Side-chain changes in a minibinder against a Microbacterium Ig-like domain

A protein surface built largely from β-strands poses two chemical problems at once. Its exposed backbone groups need hydrogen-bond partners when water is displaced, and its aromatic, aliphatic and charged side chains need neighbours of suitable shape and polarity. Here that surface belongs to an Ig-like domain-containing protein from Microbacterium, and the partner is a 93-residue minibinder. All structures and binding outcomes described are computed predictions, and none comes from an assay.

The target sequence is: MLRALDPAESPASDAYRVPWHVDRDDPAHPLIVNESPDALTYVRIHVADGDHAPDRESWGRMGPGESRELCLCGCDLDDTTVTITWFRADGELEWAWAFVL

The starting binder sequence is: GLNFEEAFNIKRTEGELVAIIPQEENEDGLAFRAMLFEKSPGEYRAIILTELNGREQTFEIFIKAKSSKEAINKLKEVLFSDELLEAVKEALQ

Predicted complex (target, then binder):
Amino acid sequence: MLRALDPAESPASDAYRVPWHVDRDDPAHPLIVNESPDALTYVRIHVADGDHAPDRESWGRMGPGESRELCLCGCDLDDTTVTITWFRADGELEWAWAFVL
Amino acid sequence: GLNFEEAFNIKRTEGELVAIIPQEENEDGLAFRAMLFEKSPGEYRAIILTELNGREQTFEIFIKAKSSKEAINKLKEVLFSDELLEAVKEALQ
């Protein structure tokens, strides 16, 4: 049953522009780039394609300008969602963002 | 309106993040995105962020499912349902 949440119960309202850029030149091997000036820590990747349980990869620390390639070779790209979770270097808050290909 | 180019803050006490459903907009102009958490085996909680006519409302729903895939599918059924649209309209009255 859907329950409407009060503002105090909602996810944090702090605005935070997504630090990630996704290079999709090869959609089966997207490059994920930290384009922010800050190091990001405890970076994790969650891949969900419609027919499989979500997979998770741990990437650890990614400094400014650092990139990593994600292999989606076995995935149905039309039904794949990638979620990134991370912390800011000096932050206690965990952040998440999702994209499709 | 909702800015879907902004990151979600995840509270550690909400359980294990299973998925985020990226922004969608239905034919009635309701925009939504959602986060899905596993609280315990088979017990899921979704947080749904909506916008209709420039007004925002957040919802929660609990989902029982045998797997994360089933939970995601059940969440998608809710997101694209008339029930969500009606709940949004009622909350914004």
């Amino acid at each position: 049953m859907l329950r409407a949440l009060d503002p105090a119960e909602s996810p944090a309202s702090d605005a935070y522009r997504v630090p990630w850029h996704v290079d999709r030149d090869d959609p089966a091997h997207p490059l994920i780039v930290n384009e922010s000036p800050d190091a990001l820590t405890y970076v994790r990747i969650h891949v969900a394609d419609g027919d499989h349980a979500p997979d998770r990869e741990s990437w650890g620390r990614m400094g400014p300008g650092e990139s990593r390639e994600l292999c989606l070779c076995g995935c149905d790209l039309d039904d794949t969602t990638v979620t990134i979770t991370w912390f800011r270097a000096d932050g206690e808050l965990e952040w998440a963002w999702a994209f499709v290909l | 309106g909702l800015n879907f180019e902004e990151a979600f803050n995840i509270k550690r006490t909400e359980g294990e993040l299973v998925a985020i459903i990226p922004q969608e907009e239905n034919e009635d102009g309701l925009a939504f995105r959602a986060m899905l958490f596993e609280k315990s085996p088979g017990e899921y909680r979704a947080i749904i962020l909506t916008e209709l006519n420039g007004r925002e409302q957040t919802f929660e729903i609990f989902i029982k499912a045998k797997s994360s895939k089933e939970a995601i599918n059940k969440l998608k059924e809710v997101l694209f349902s008339d029930e969500l649209l009606e709940a949004v309209k009622e909350a914004l009255q």

Each design is compared with the baseline, the best binder so far, which is initially the starting sequence.

The first design, p.Ala7Tyr, changes a binder loop alanine that pairs its backbone with target Tyr16 and rests against target Tyr16, Trp86 and Trp95. Its predicted affinity is far lower than the baseline's, and the change is dropped. No reliable bound arrangement emerges, plausibly because the space among these aromatic residues cannot take another ring.

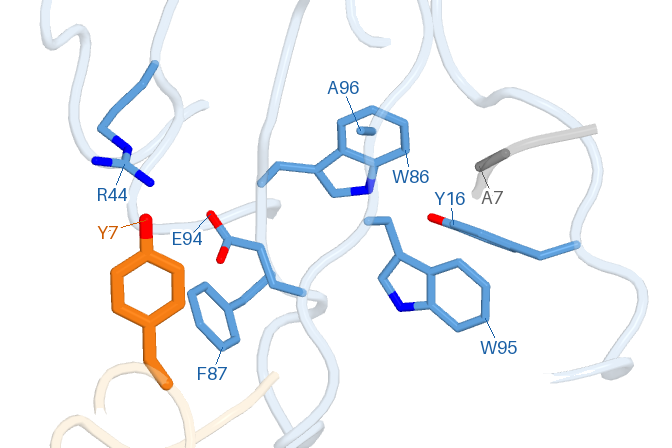
The p.Ala7Tyr change is laid onto the baseline pose near target Tyr16, Trp86 and Trp95, with the old side chain gray, the new one orange and target residues blue. Here and below, any dashes link polar atoms that lie close in one sampled model; only those that persist from model to model count as bonds in the text.

In p.Arg12Lys, the residue replaced is a loop arginine lying against target Phe87. Given this change, binding is expected to be essentially unaltered, and the baseline stands. The lysine makes no lasting contact, while binder Glu5 gains a salt bridge to target Arg17. The Phe87 contact appears dispensable.

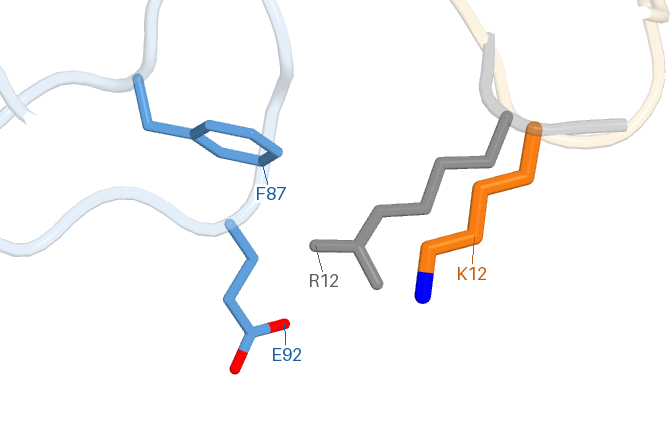
The p.Arg12Lys change is shown with target Phe87 and Glu92.

The design p.Ala7Leu returns to the alanine beside target Tyr16, Trp86 and Trp95. This binder is predicted to be looser than the baseline and is set aside. It cannot be placed on the target with confidence, which suggests that a hydrophobic side chain can still be too bulky here.

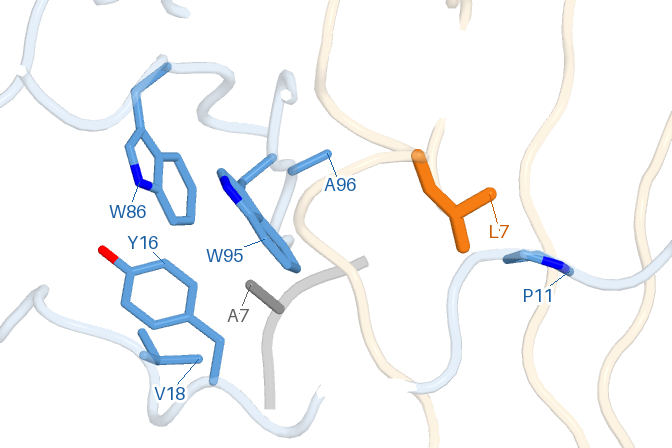
The p.Ala7Leu change is laid onto the baseline pose beside target Tyr16, Trp86 and Trp95.

On the binder's first strand, p.Ile20Tyr replaces an isoleucine touching target Thr83, Ala96, Trp97 and Ala98. Should this change be made, recognition is predicted to continue much as before, so the isoleucine stays. Tyrosine retains only the Thr83 and Ala98 contacts, implying that the rest of the isoleucine's packing brings little net benefit.

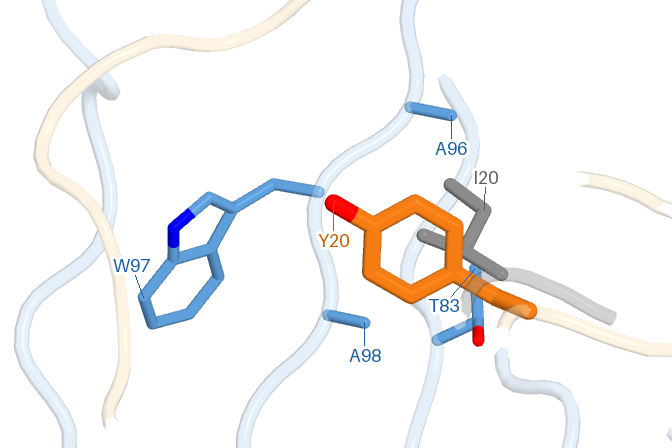
The p.Ile20Tyr change appears with target Thr83, Ala96, Trp97 and Ala98.

The change p.Glu6Phe affects a loop glutamate resting on target Ala15 and Tyr16. The computed verdict is an equivalent binder, which is not adopted. Phenylalanine keeps both contacts and reaches target Arg17, which also pairs with binder Glu5. These additions bring no evident advantage.

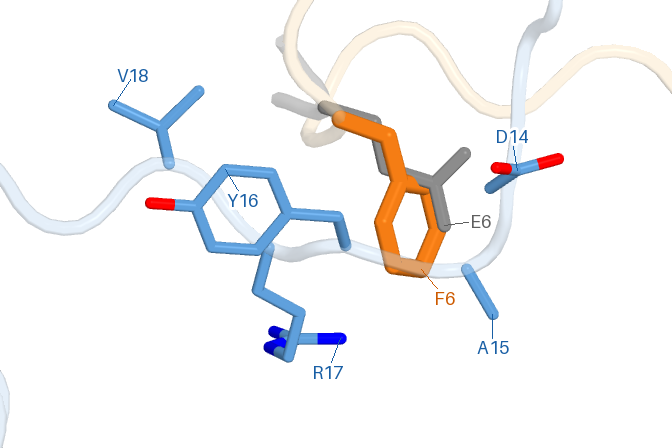
The p.Glu6Phe change is shown beside target Ala15, Tyr16 and Arg17.

In p.Leu17Ile, the original first-strand leucine only grazes target His46, Thr83, Thr85 and Ala96. Placed in the baseline, the change leaves predicted binding about where it was and is not retained. Isoleucine brushes the same residues and target Arg56, so moving the branch point probably does little to the fit.

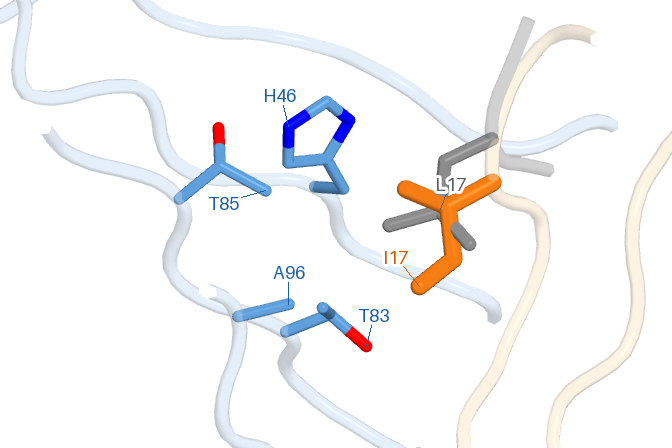
The p.Leu17Ile change is drawn with target His46, Thr83, Thr85 and Ala96.

The design p.Glu5Lys reverses the charge of a loop residue whose backbone hydrogen-bonds to that of target Val18. Modelled affinity is similar, and the baseline is kept. Lysine makes the same bond, consistent with an interaction that does not depend on side-chain charge.

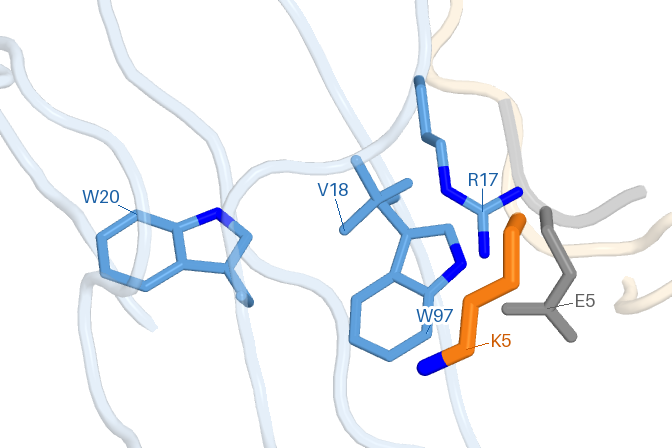
The p.Glu5Lys change appears near target Arg17 and Val18.

With p.Ile10Arg, the binder gives up a loop isoleucine that contacts target Glu94 and Ala96 and pairs with the Glu94 backbone. Given this change, expected binding is greatly diminished, and the design is discarded. No dependable pose is found. Despite the nearby glutamate, the position probably needs compact nonpolar packing that a long, charged side chain cannot supply.

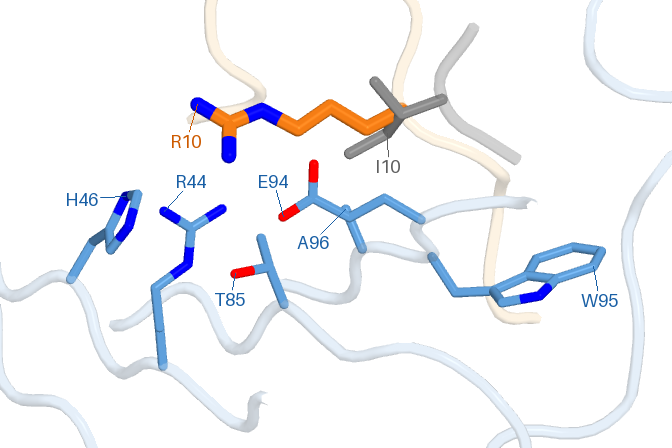
The p.Ile10Arg change is shown with target Arg44, Glu94 and Ala96.

On the fourth strand, p.Glu60Asn replaces a glutamate that lies against target Arg3 and Leu5, holding Arg3 through both backbone pairing and a salt bridge. The binder is predicted to be looser, so the glutamate remains. The variant's placement is uncertain, but a shorter, neutral side chain cannot form the salt bridge, a likely cause of the decline.

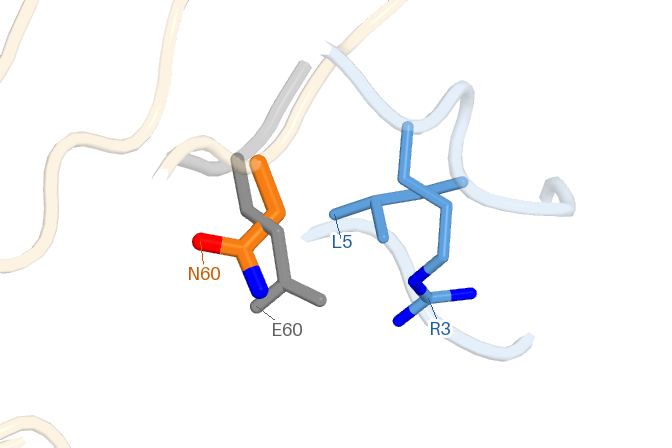
The p.Glu60Asn change is drawn beside target Arg3 and Leu5.

The design p.Ile20Gly removes the side chain that meets target Thr83, Ala96, Trp97 and Ala98. With this change, recognition is predicted to improve greatly, and the design becomes the baseline. The Gly20 backbone hydrogen-bonds to target Thr83, binder Leu17 settles onto target His46 and Thr83, and binder Met35 leaves target Pro11 and gains Thr83. Both isoleucine and tyrosine may have acted as spacers, holding the strand away from the target.

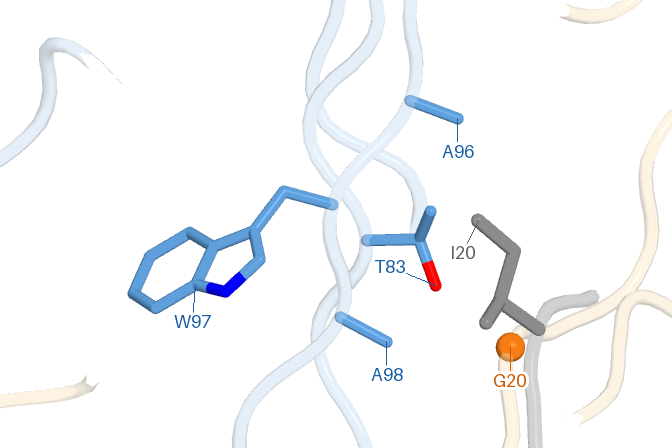
The p.Ile20Gly change is shown with target Thr83, Ala96, Trp97 and Ala98.

The change p.Asn9Gln lengthens a loop residue in contact with target Leu93 and Trp95. The computed verdict is an improved binder, and the change is carried forward. Glutamine preserves both contacts and adds a hydrogen bond to the backbone of target Ala12, perhaps because its extra methylene brings the amide within reach.

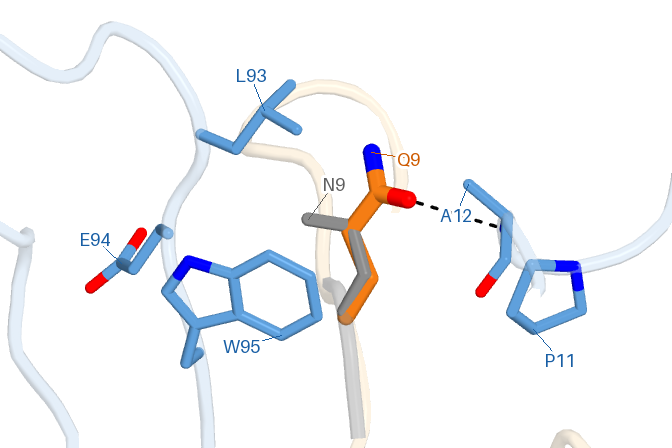
The p.Asn9Gln change appears with target Ala12, Leu93 and Trp95.

The next design combines p.Leu17Phe and p.Ile48Phe. Binder Leu17 now rests on target His46 and Thr83, while Ile48, on the third strand, scarcely reaches target Leu2. Placed in the baseline, the pair shifts predicted binding very unfavorably, and neither is kept. Phe17 adds target Thr85 and Phe48 lies against Leu2, with further gains at binder Gln57 and Lys69, but binder Met35 loses target Thr83 and Trp97. The added bulk may disturb the close fit, although neither change can be blamed alone.

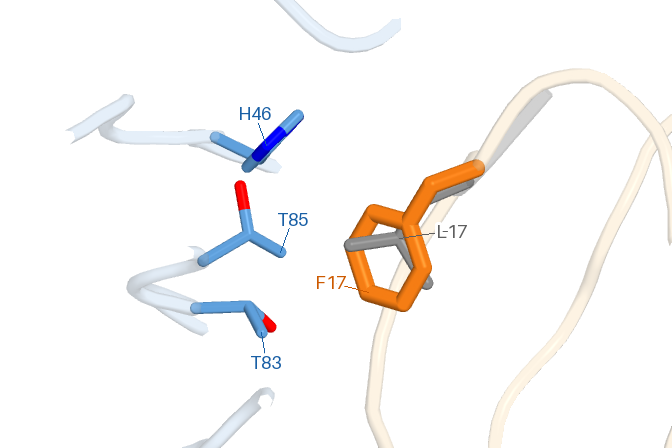
The p.Leu17Phe change is drawn with target His46, Thr83 and Thr85.

In p.Ala7Met, a flexible side chain replaces the methyl group among target Tyr16, Trp86 and Trp95. Predicted affinity is lower, and alanine stays. Methionine touches target Tyr16, Arg17, Val18, Trp86 and Trp97 but loses the backbone bond to Tyr16. Binder Glu5 also loses its bonds to target Arg17 and Val18, and binder Phe8 leaves target Pro11. As with tyrosine and leucine, excess size is the likely problem, here apparently displacing the loop.

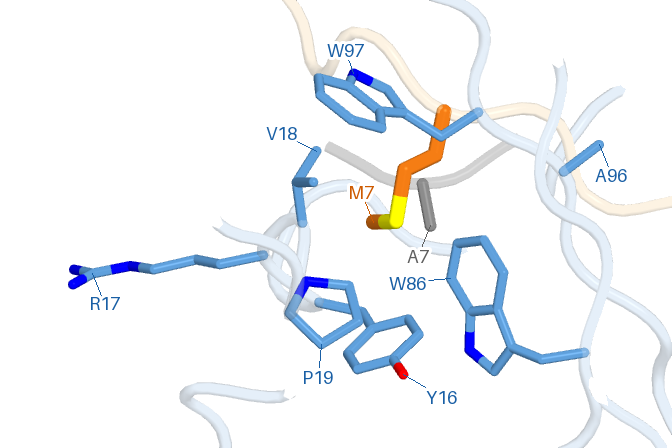
The p.Ala7Met change is shown among target Tyr16, Val18, Trp86 and Trp97.

The neighbouring change p.Phe8Ile concerns a residue that touches target Pro11 and pairs with the backbone of target Ala96. Given this change, binding is expected to improve, and it joins the baseline. Isoleucine keeps both interactions, while binder Lys76 gains a salt bridge to target Asp79 and binder Met35 loses target Trp97. The local contacts do not explain the gain, though β-branching may favor an extended backbone.

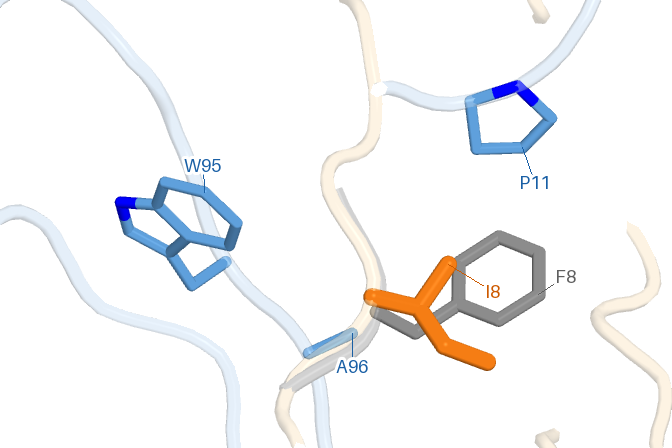
The p.Phe8Ile change appears beside target Pro11, Trp95 and Ala96.

The design p.Gly20His restores a side chain where the glycine backbone bonds to target Thr83. This binder is predicted to be far looser, and glycine is retained. Histidine contacts target Thr83, Trp97 and Ala98 and hydrogen-bonds to the Ala98 backbone. However, the bond to Thr83 disappears, binder Pro22 loses target Ala98 and Phe99, and binder Ile8 loses target Pro11. Bulk here again seems to prevent close approach.

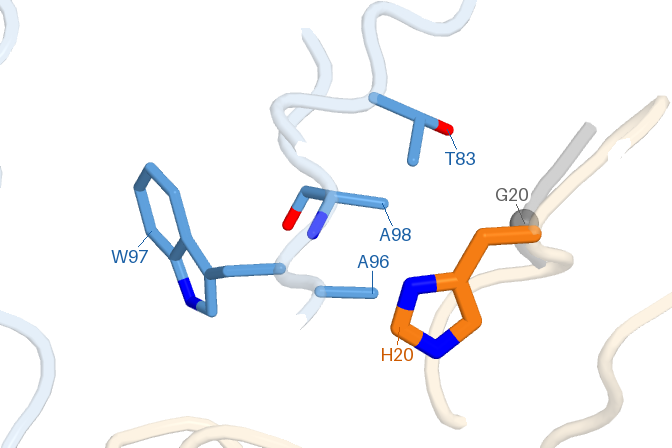
The p.Gly20His change is drawn with target Thr83, Trp97 and Ala98.

The change p.Arg12Gln neutralizes an arginine that now sits near the like-charged target Arg44. Should it be made, recognition is predicted to continue essentially unaltered, and the baseline stands. Glutamine finds no stable partner, and any repulsion it relieves is probably weak.

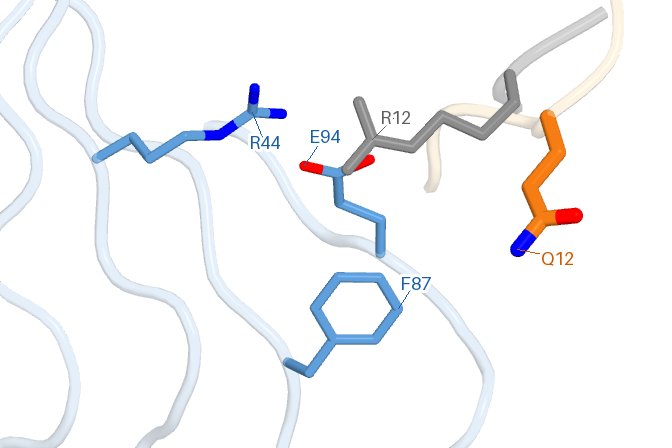
The p.Arg12Gln change is shown near target Arg44, Phe87 and Glu94.

Another design pairs p.Arg33Ile with p.Ser68Glu. Binder Arg33, on the second strand, skims target Trp97, and Ser68, on the first helix, touches target Pro54. The computed verdict is an improved binder, and both changes are kept. Ile33 has no persistent contact, whereas Glu68 keeps Pro54 and takes over from binder Glu16 as the salt-bridge partner of target Arg56. Binder Gly20, Lys69 and Ile72 gain interactions with target Thr81, Asp51 and Pro54, respectively, while binder Phe4 and Ile8 lose some packing. Better anchoring of the helix is a plausible reason, but the two changes are not tested separately.

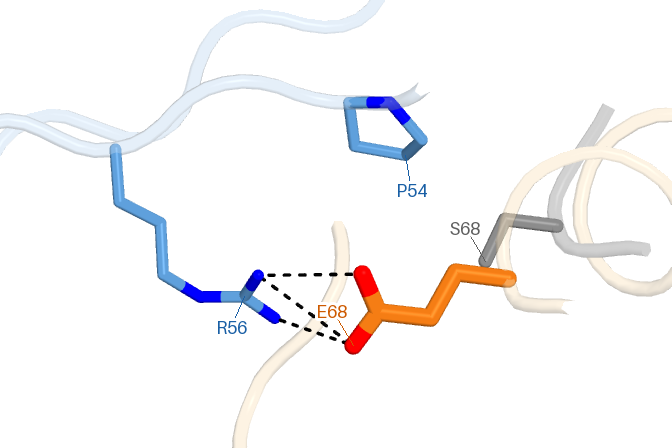
The p.Ser68Glu change appears with target Pro54 and Arg56.

This last design is the best overall, carrying p.Phe8Ile, p.Asn9Gln, p.Ile20Gly, p.Arg33Ile and p.Ser68Glu. It is predicted to bind far better than the starting binder, and its interface is modelled with confidence.

Its sequence is: GLNFEEAIQIKRTEGELVAGIPQEENEDGLAFIAMLFEKSPGEYRAIILTELNGREQTFEIFIKAKSEKEAINKLKEVLFSDELLEAVKEALQ

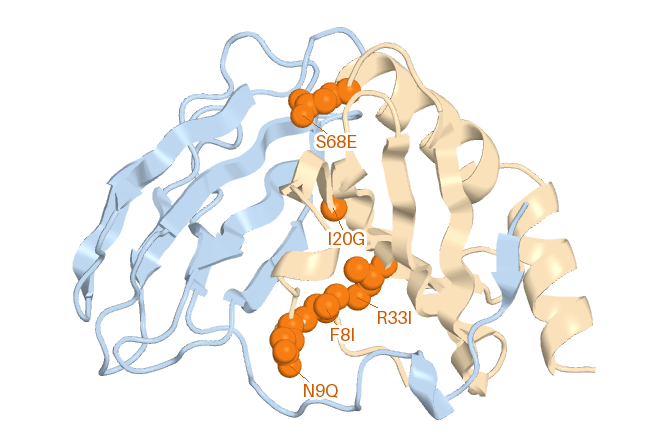
The final complex is shown with the target pale blue, the binder pale orange and side chains that differ from the start as orange spheres.

The predictions favor a binder that pairs its backbone with the target in two regions: loop positions 5 to 10 with target Tyr16, Val18, Glu94 and Ala96, and strand positions 58 and 60 with target Leu5 and Arg3. Nonpolar binder residues, including Phe59 and Ile61, gather around target Leu2. The preferred binder side chains are a small alanine at 7, isoleucine at 8 and 10, glutamine at 9 and glutamate at 60. Glycine at 20 gives the largest predicted gain, apparently by letting the first strand approach target Thr83. Glutamate at 68, facing target Arg56, is favored in company with isoleucine at 33, while positions 5, 6 and 12 tolerate the replacements tried. The predictions disfavor bulk at 7 or 20, arginine at 10, loss of the acid at 60 and paired phenylalanines at 17 and 48, even where a larger side chain touches more of the target.